The target is an Actinomycetes protein annotated as polyketide cyclase / dehydrase and lipid transport.

Target sequence: MPLVVRTISLPVPAARAWDLIGDFAAVDRWMPGIDRLELRGGPPGTPEVERVVHSGGMEFVERLVAVDDAAMRMVYSMPDPPFPIAGHQATLAVTADPGGGCTVSWSARFEADDGVVEAVDEQMGTGAFQVGLDALAKWFDRAGRTS

Starting antibody Fv, with heavy (HC) and light (LC) chains each numbered sequentially: VH: QVQLQQSGPGLVKPSGTLSLTCAVSGASDGERISISWVRQSPGRGLEWIGGIDTNGFDIYSPSLKSRVTMSVDQPKNQFSLHLTSVTAADTAVYYCARGEGGSEYWGQGTLVTVSS VL: DIQLTQSPSSLSVSVGDRVTITCRASQAILYFFAWYQQKPGKAPKLLLYAKNKSQSGVPSRFSGSGSGTDFTLTISSLQPEDFATYYCQHNFIEAFFGGGTKVEIK

Here is the predicted structure of the unmutated complex.
């Protein structure tokens, strides 16, 4: 029911953004705030593989639900979230923009009590999704200058 | 075994740039390291300045964002803080710190005085 | 960003007293919350993280509780080495400290 969404426009082709963020197993290459990352439960990049994201003294177990490289879209879930939420499903997607750039969208749906929803939007939406998307913009700006 | 050693000048002129370095030892080769910078002035509490990791991902306090930058020399595990356009209000003890659930390891602290 | 308000700003207590320090956040905090102890001339020392997890070597008399916007550090029986200033912190990606609570000998 609740939906948290953040987006950013990048001045690079969609496929170039997807080459970086479409690798579920390598989220720590571009996402800040990850202290450690571990993989379990299968080959990297295949559905049902899990990444154990250690951040801020918390563990976030995320399970890959689907990846579609042609659509540049990935869906993952937290089967046992450390937050008081249920039914969590997140989507990371890249869409080509008219004129040659792209838009990256990072979103999540979940069930939570009303008082929790605003805290989840602030901490997940602002503190994680927006921070990560801003870091992508910096990554591509730095890569453009050095490549 | 992890140790954080700070270095940098303790006196900076108004309008100048404060520059500090934090060297991390006791870490394994290729280990990902995240460093926070924190300051404390007389009569004020602790103030988080920002953080950076070995991949160069940096995040800054909203109140200082326009004046602060951080960098890392990954081969040496050396982390640098730069704060521009300093005034007397920037006089403080500056710390670098490291930890996962909070700042478990701290540098020794560097008193930086902004004075003519 | 989240603002943290600690209370009281200071208190005078005796060895053996039960001490309670509160920290109120401007917005609800789920789990990314820490407490620090600082003695004069020293760097802060991490006591508790992720709301109520104890850092290694922290005595069991220190405990954390609370949820939503209201958080409490409790020292069940104050010891002579516990006279210090205590800080709360929200620490997810960005970090913010409370203003501190000075615990002084009565």
């Amino acid at each position: 029911m609740p939906l948290v969404v953040r987006t950013i426009s990048l001045p690079v082709p969609a496929a170039r953004a997807w080459d970086l963020i479409g690798d579920f197993a390598a989220v720590d290459r571009w996402m800040p705030g990850i202290d450690r990352l571990e993989l379990r439960g299968g080959p990297p990049g295949t559905p049902e593989v899990e990444r154990v994201v250690h951040s801020g003294g918390m563990e976030f177990v995320e399970r890959l639900v689907a990846v579609d490289d042609a659509a540049m879209r990935m869906v993952y879930s937290m089967p046992d979230p450390p937050f008081p939420i249920a039914g969590h499903q997140a989507t990371l997607a890249v869409t080509a923009d008219p004129g040659g750039g792209c838009t990256v969208s990072w979103s999540a749906r979940f069930e939570a009590d009303d008082g929790v929803v605003e805290a989840v939007d602030e901490q997940m939406g602002t503190g994680a999704f927006q921070v990560g998307l801003d870091a992508l913009a910096k990554w591509f700006d730095r890569a453009g200058r050095t490549s | 075994q992890v140790q954080l050693q700070q270095s940098g000048p303790g006196l900076v002129k108004p309008s100048g740039t404060l520059s500090l370095t934090c060297a991390v030892s006791g870490a394994s080769d290729g280990e990902r390291i995240s460093i926070s910078w924190v300051r404390q002035s007389p009569g004020r509490g602790l103030e988080w300045i920002g953080g950076i990791d070995t991949n160069g991902f940096d995040i800054y306090s909203p109140s200082l964002k326009s004046r602060v930058t951080m960098s890392v020399d990954q081969p040496k595990n050396q982390f640098s803080l730069h704060l521009t356009s300093v005034t007397a209000a920037d006089t403080a003890v500056y710390y670098c710190a490291r930890g996962e659930g909070g700042s478990e390891y701290w540098g020794q602290g560097t008193l930086v005085t902004v004075s003519s | 960003d989240i603002q943290l308000t600690q209370s009281p700003s200071s208190l005078s207590v005796s060895v053996g007293d039960r001490v309670t320090i509160t920290c109120r956040a401007s917005q609800a905090i789920l789990y990314f919350f820490a407490w620090y102890q600082q003695k004069p001339g020293k760097a802060p020392k991490l006591l508790l993280y992720a709301k109520n997890k104890s850092q290694s070597g922290v005595p069991s008399r220190f405990s954390g509780s609370g949820s939503g916007t209201d958080f409490t550090l409790t020292i069940s029986s104050l010891q002579p080495e516990d006279f210090a200033t205590y800080y709360c912190q929200h620490n997810f990606i960005e970090a913010f400290f409370g203003g501190g609570t000075k615990v002084e000998i009565k």

Every structure and binding effect described here is predicted by computation, not measured.

Step 1. What does HC E100->Y, in CDR-H3, do to predicted binding?

Result: It is predicted to improve binding and becomes the running best. The glutamate forms a salt bridge with target R36 and a backbone hydrogen bond with target G57, but lies against the like-charged target D35. Tyrosine rests on target P32 and G33 instead, and relief from that repulsion may outweigh the lost bonds.

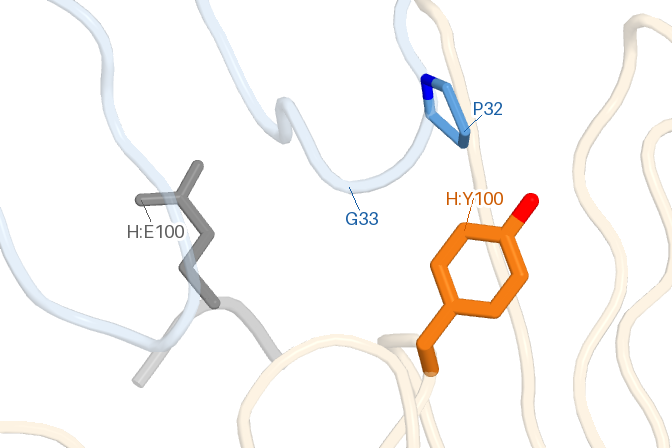
HC E100->Y by target P32 and G33, with the old binder laid onto the new pose, the old side chain gray, the new one orange and target residues blue. Here and below, any dashes link polar atoms that lie close in one sampled model; the discussion ignores those that don't recur across predictions.

Step 2. How does the neighboring substitution HC G101->D fare?

Result: It scores far below the running best and is dropped. Glycine has no stable target contact, and the aspartate variant cannot be placed reliably, so contacts do not explain the loss.

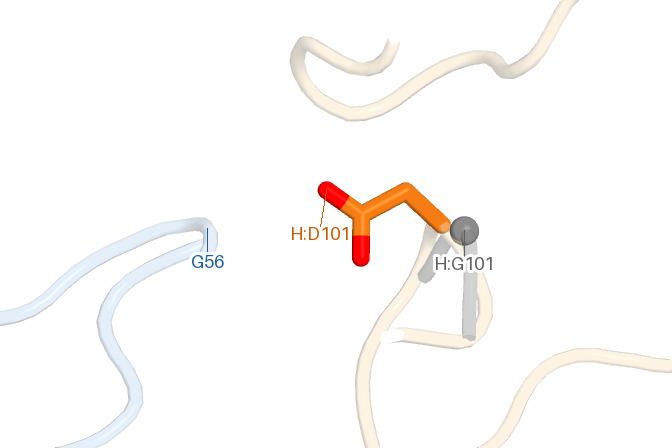
HC G101->D with target G56.

Step 3. What follows from HC F57->Y / HC I59->V, in CDR-H2?

Result: The calculation strongly disfavors the pair, which is discarded. HC F57 lies against target P32, V131 and A135, while HC I59 only grazes V131. The variant has no dependable pose. An added hydroxyl may suit this nonpolar patch poorly, but either substitution could be responsible.

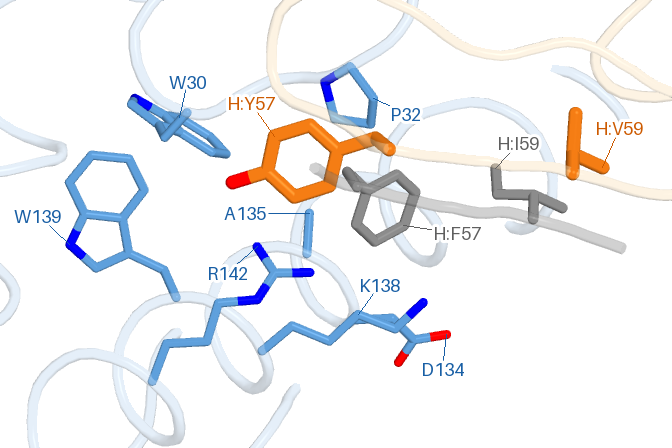
HC F57->Y / HC I59->V with target P32, D134, A135 and K138.

Step 4. Does HC G56->L / LC I93->L, in CDR-H2 and CDR-L3, change the prediction?

Result: By the model, this design is less likely to bind, so the running best stands. The backbone hydrogen bond from HC position 56 moves from target K138 to R142, while HC N55 loses its bond to R142 and HC D58 gains one to K138. LC L93 touches target V131 as isoleucine does. These exchanges reveal no clear cause.

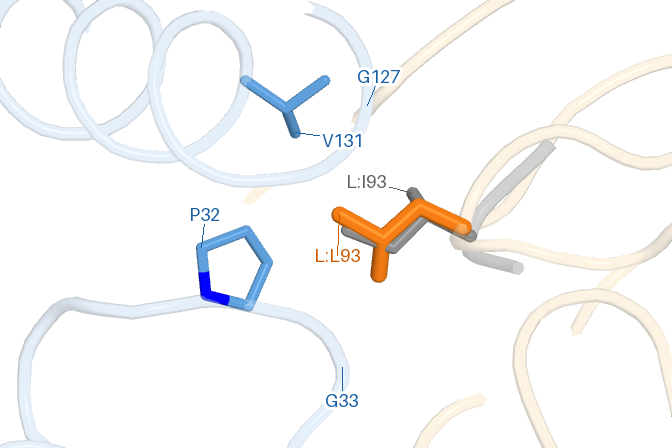
LC I93->L with target G127 and V131.

Step 5. What about HC Y100->R / LC Y49->H, in CDR-H3 and the LC framework?

Result: It scores about level with the running best and is not kept. Arginine trades tyrosine's packing on target P32 and G33 for hydrogen bonds to target D35 and S55 and contact with target G56. Histidine stays against target G57 and adds a bond to its backbone. The new polar contacts bring no net predicted gain.

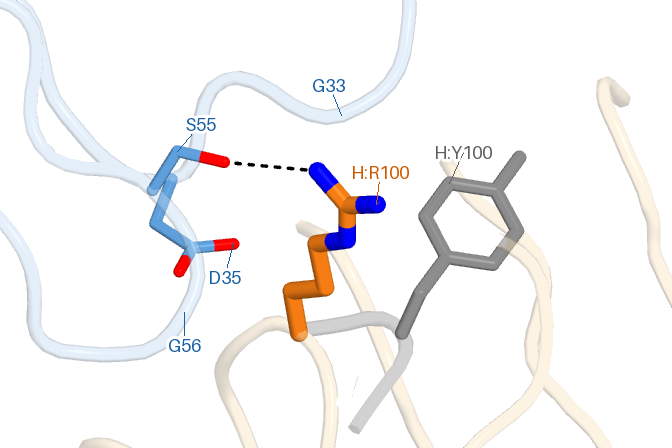
HC Y100->R by target G33, D35, S55 and G56, with the old binder laid onto the new pose.

Step 6. How does CDR-H2 respond to HC N55->T / HC F57->Y?

Result: The pair is predicted to impair binding greatly and is set aside. HC N55 hydrogen-bonds with target R29 and R142, and HC F57 covers its nonpolar patch; the variant yields no trustworthy pose. Tyrosine is shared with step 3, which makes it a suspect, though it is not tested alone.

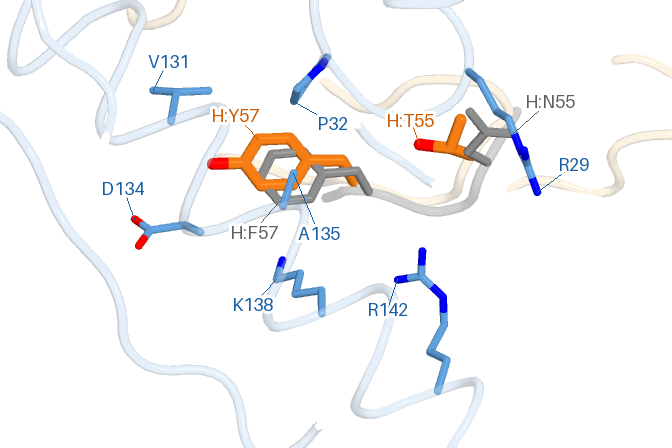
HC N55->T / HC F57->Y with target R29, P32, V131, A135 and R142.

Step 7. What is the effect of HC G99->W / LC F92->N, in CDR-H3 and CDR-L3?

Result: Favored by the calculation, both substitutions carry forward. LC position 92 gives up packing on target G127 and A128 for a hydrogen bond to the backbone of target Q123, a natural partner for an amide. HC position 99 has no stable target contact before or after, but nearby HC R98 gains a salt bridge with target D35. Tryptophan may reshape the loop, although the two effects cannot be separated.

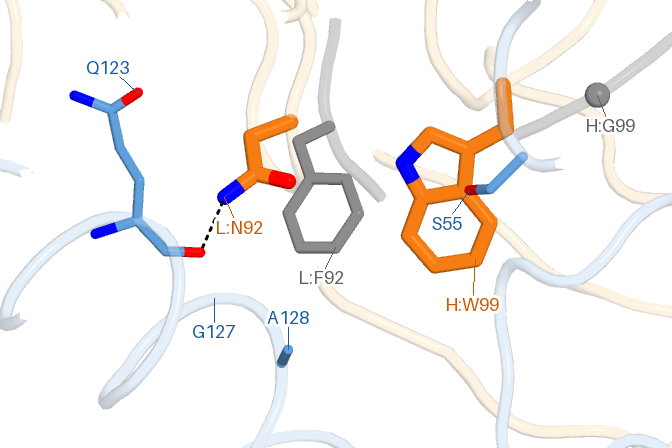
HC G99->W / LC F92->N with target S55, Q123, G127 and A128.

Step 8. Where does HC G56->E / HC G101->D, in CDR-H2 and CDR-H3, rank?

Result: It scores above the running best and replaces it. Both glycines make little contact at this stage, whereas HC E56 forms a salt bridge with target R142 and HC D101 with target R36, despite lying near target D35. HC W99 now hydrogen-bonds to that D35, while HC D58 and R98 lose their salt bridges. Since the same aspartate scores far lower in step 2, its effect may depend on HC E56 or the step 7 substitutions.

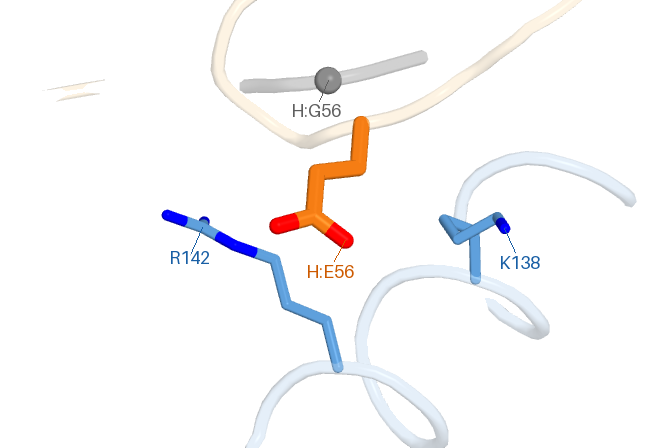
HC G56->E with target K138 and R142.

Step 9. What happens with LC N92->W / LC I93->L, in CDR-L3?

Result: The pair is disfavored by the calculation and left behind. Tryptophan keeps the bond to the target Q123 backbone, adds one to target G127 and packs against G127 and A128, while leucine preserves contact with target V131. LC Y31 loses its bond to target Q123, perhaps through crowding. Leucine also appears in step 4 and may share the blame.

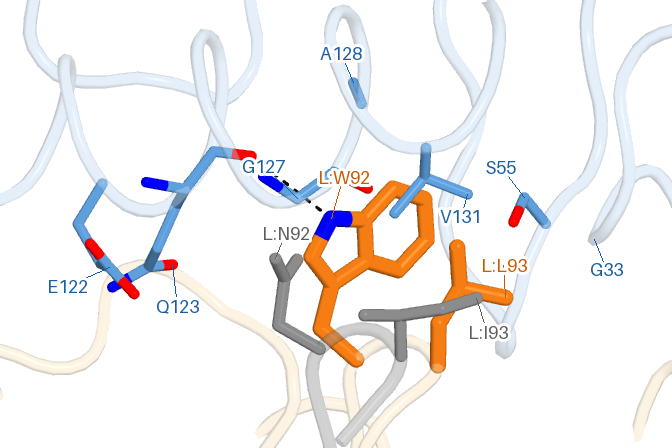
LC N92->W / LC I93->L with target Q123, G127, A128 and V131.

Step 10. How does HC G102->S / LC N91->V, in CDR-H3 and CDR-L3, compare?

Result: Predicted binding is essentially unchanged, and the running best stays. Neither position consistently reaches the target before or after, which may explain the indifference. Nearby, the hydrogen bond from LC N92 moves from the backbone of target Q123 to that of E122.

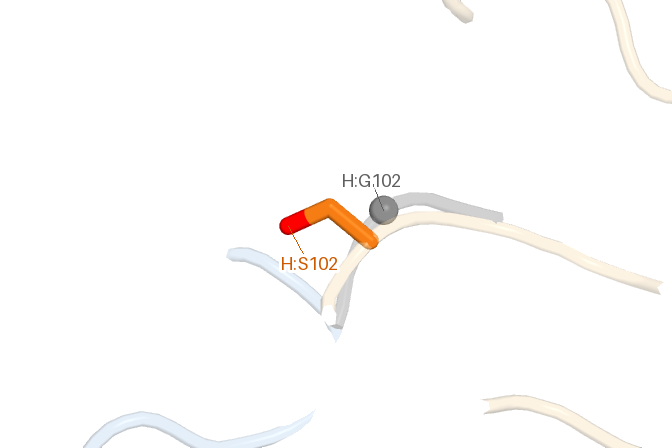
HC G102->S, with no target residue close enough to draw.

Step 11. What does the model make of HC R32->Y / HC G102->S, in CDR-H1 and CDR-H3?

Result: It finds the variant about as likely to bind, and neither substitution is retained. Arginine bonds to the backbones of target D28 and M31 and leans on P32; tyrosine only brushes target P32 and G33. Serine again makes no stable contact, and HC D101 loses its bridge to target R36. The contacts leave it unclear why these losses cost so little.

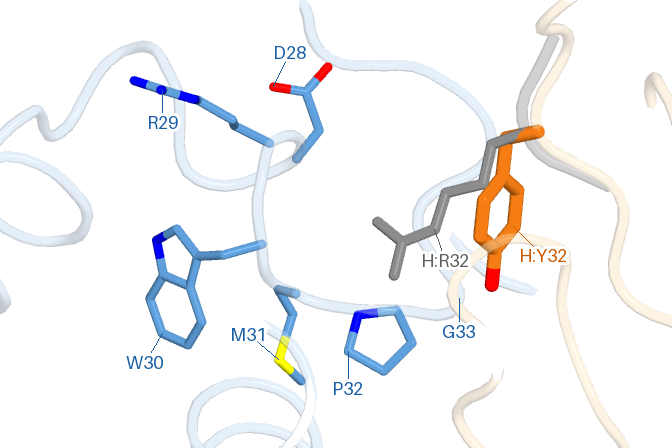
HC R32->Y with target D28, M31, P32 and G33.

Step 12. What comes of HC F57->V / LC L30->V, in CDR-H2 and CDR-L1?

Result: The design falls far below the running best and is dropped. HC F57 spans target P32, V131, D134 and A135, whereas valine reaches only target W30 and P32. LC V30 keeps most of leucine's contacts but exchanges target V120 for P84. The pose shifts, and HC E56 loses its bridge to target R142. Shorter side chains may fill these patches too poorly to hold the orientation.

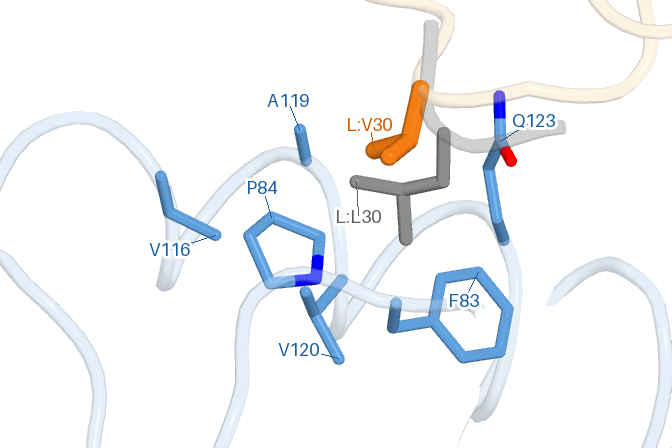
LC L30->V with target F83, P84, A119, V120 and Q123.

Step 13. How does LC Y49->I / LC I93->P, in the framework and CDR-L3, score?

Result: The calculation has no clear preference, so the running best remains. Isoleucine touches target G57 as tyrosine does, and proline keeps target V131 while adding G127. Similar packing plausibly gives the similar outcome.

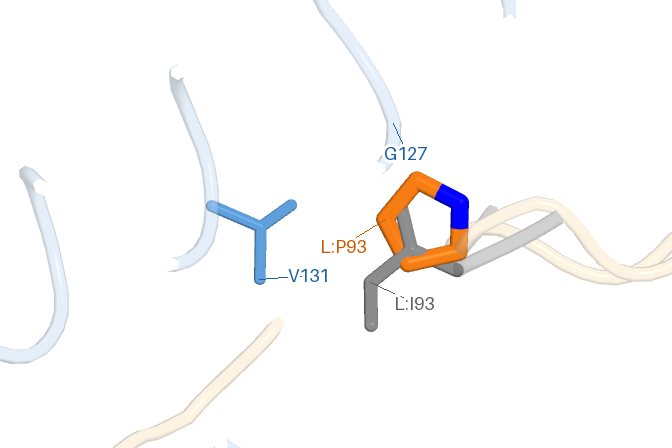
LC I93->P with target G127 and V131.

Step 14. What is predicted for HC D53->V / HC I59->E, in CDR-H2?

Result: Binding is much less likely by the model, and the pair is rejected. HC D53 skims target P32 and HC I59 rests on target V131, but the variant's placement is too uncertain to compare. A charge beside nonpolar V131 could be costly, as could losing an aspartate that may support the loop.

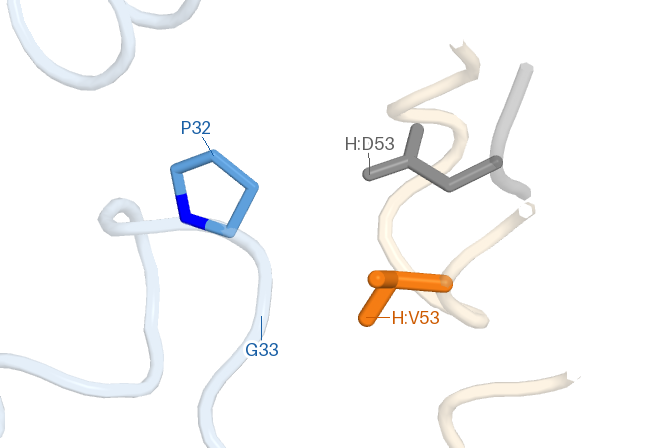
HC D53->V with target P32 and G33.

Step 15. What does HC N55->Q / LC I93->Y, in CDR-H2 and CDR-L3, do?

Result: It is predicted to improve binding and becomes the running best. Where isoleucine meets only target V131, tyrosine lies along target E122, T126, G127 and V131 and hydrogen-bonds to E122. Glutamine gives up asparagine's bond to target R142 for glancing contacts. The broad ring and its hydroxyl offer a plausible explanation, though neither substitution is isolated.

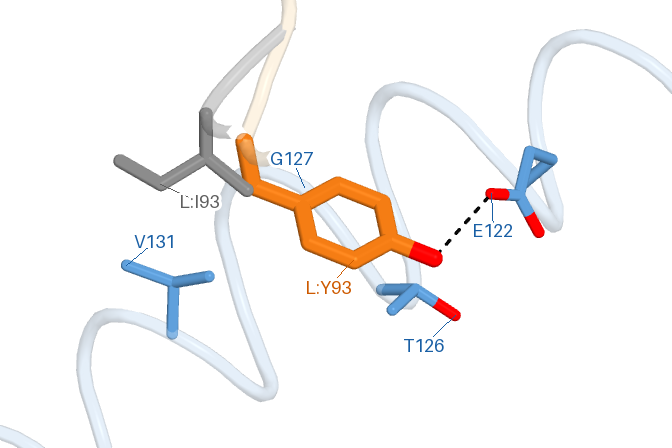
LC I93->Y with target E122, T126, G127 and V131.

The overall best design scores far above the start and carries HC N55->Q / G56->E / G99->W / E100->Y / G101->D and LC F92->N / I93->Y. Its interface is predicted with confidence.

Final design: VH: QVQLQQSGPGLVKPSGTLSLTCAVSGASDGERISISWVRQSPGRGLEWIGGIDTQEFDIYSPSLKSRVTMSVDQPKNQFSLHLTSVTAADTAVYYCARWYDGSEYWGQGTLVTVSS VL: DIQLTQSPSSLSVSVGDRVTITCRASQAILYFFAWYQQKPGKAPKLLLYAKNKSQSGVPSRFSGSGSGTDFTLTISSLQPEDFATYYCQHNNYEAFFGGGTKVEIK

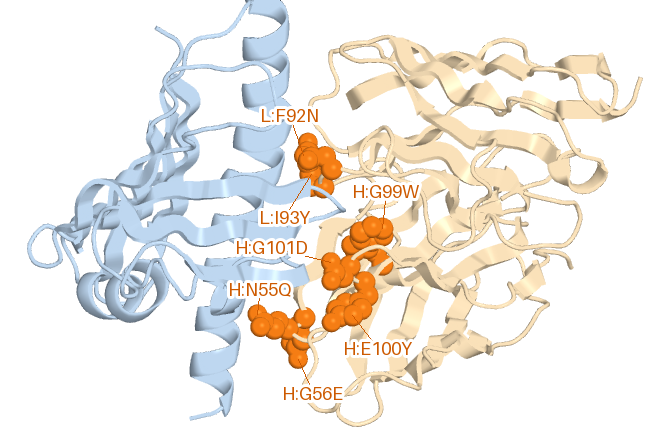
The final complex, with the target pale blue, the binder pale orange and side chains that differ from the start as orange spheres.

Against this target, the predictions favor substantial nonpolar side chains on two patches: HC F57 on target P32, V131 and A135, and LC L30, Y31 and F32 across target M58, F60, F83 and V120. Along the target helix from E122 to V131, the favored design sets an amide at LC 92 beside a hydrogen-bonding aromatic at LC 93.

Acids are favored selectively. HC E56 pairs with target R142 and R145, and HC D101 with target R36, though that aspartate is favored only alongside other substitutions, including HC E56 and W99. At HC 100, tyrosine is preferred to a glutamate pressed against target D35. HC 32 and 102 and LC 49 and 91 appear tolerant of the replacements tried.

The predictions argue against replacing HC F57 with tyrosine or valine, shortening LC L30, disturbing HC D53 or I59, and placing leucine at LC 93, though each of these cautions rests on paired substitutions.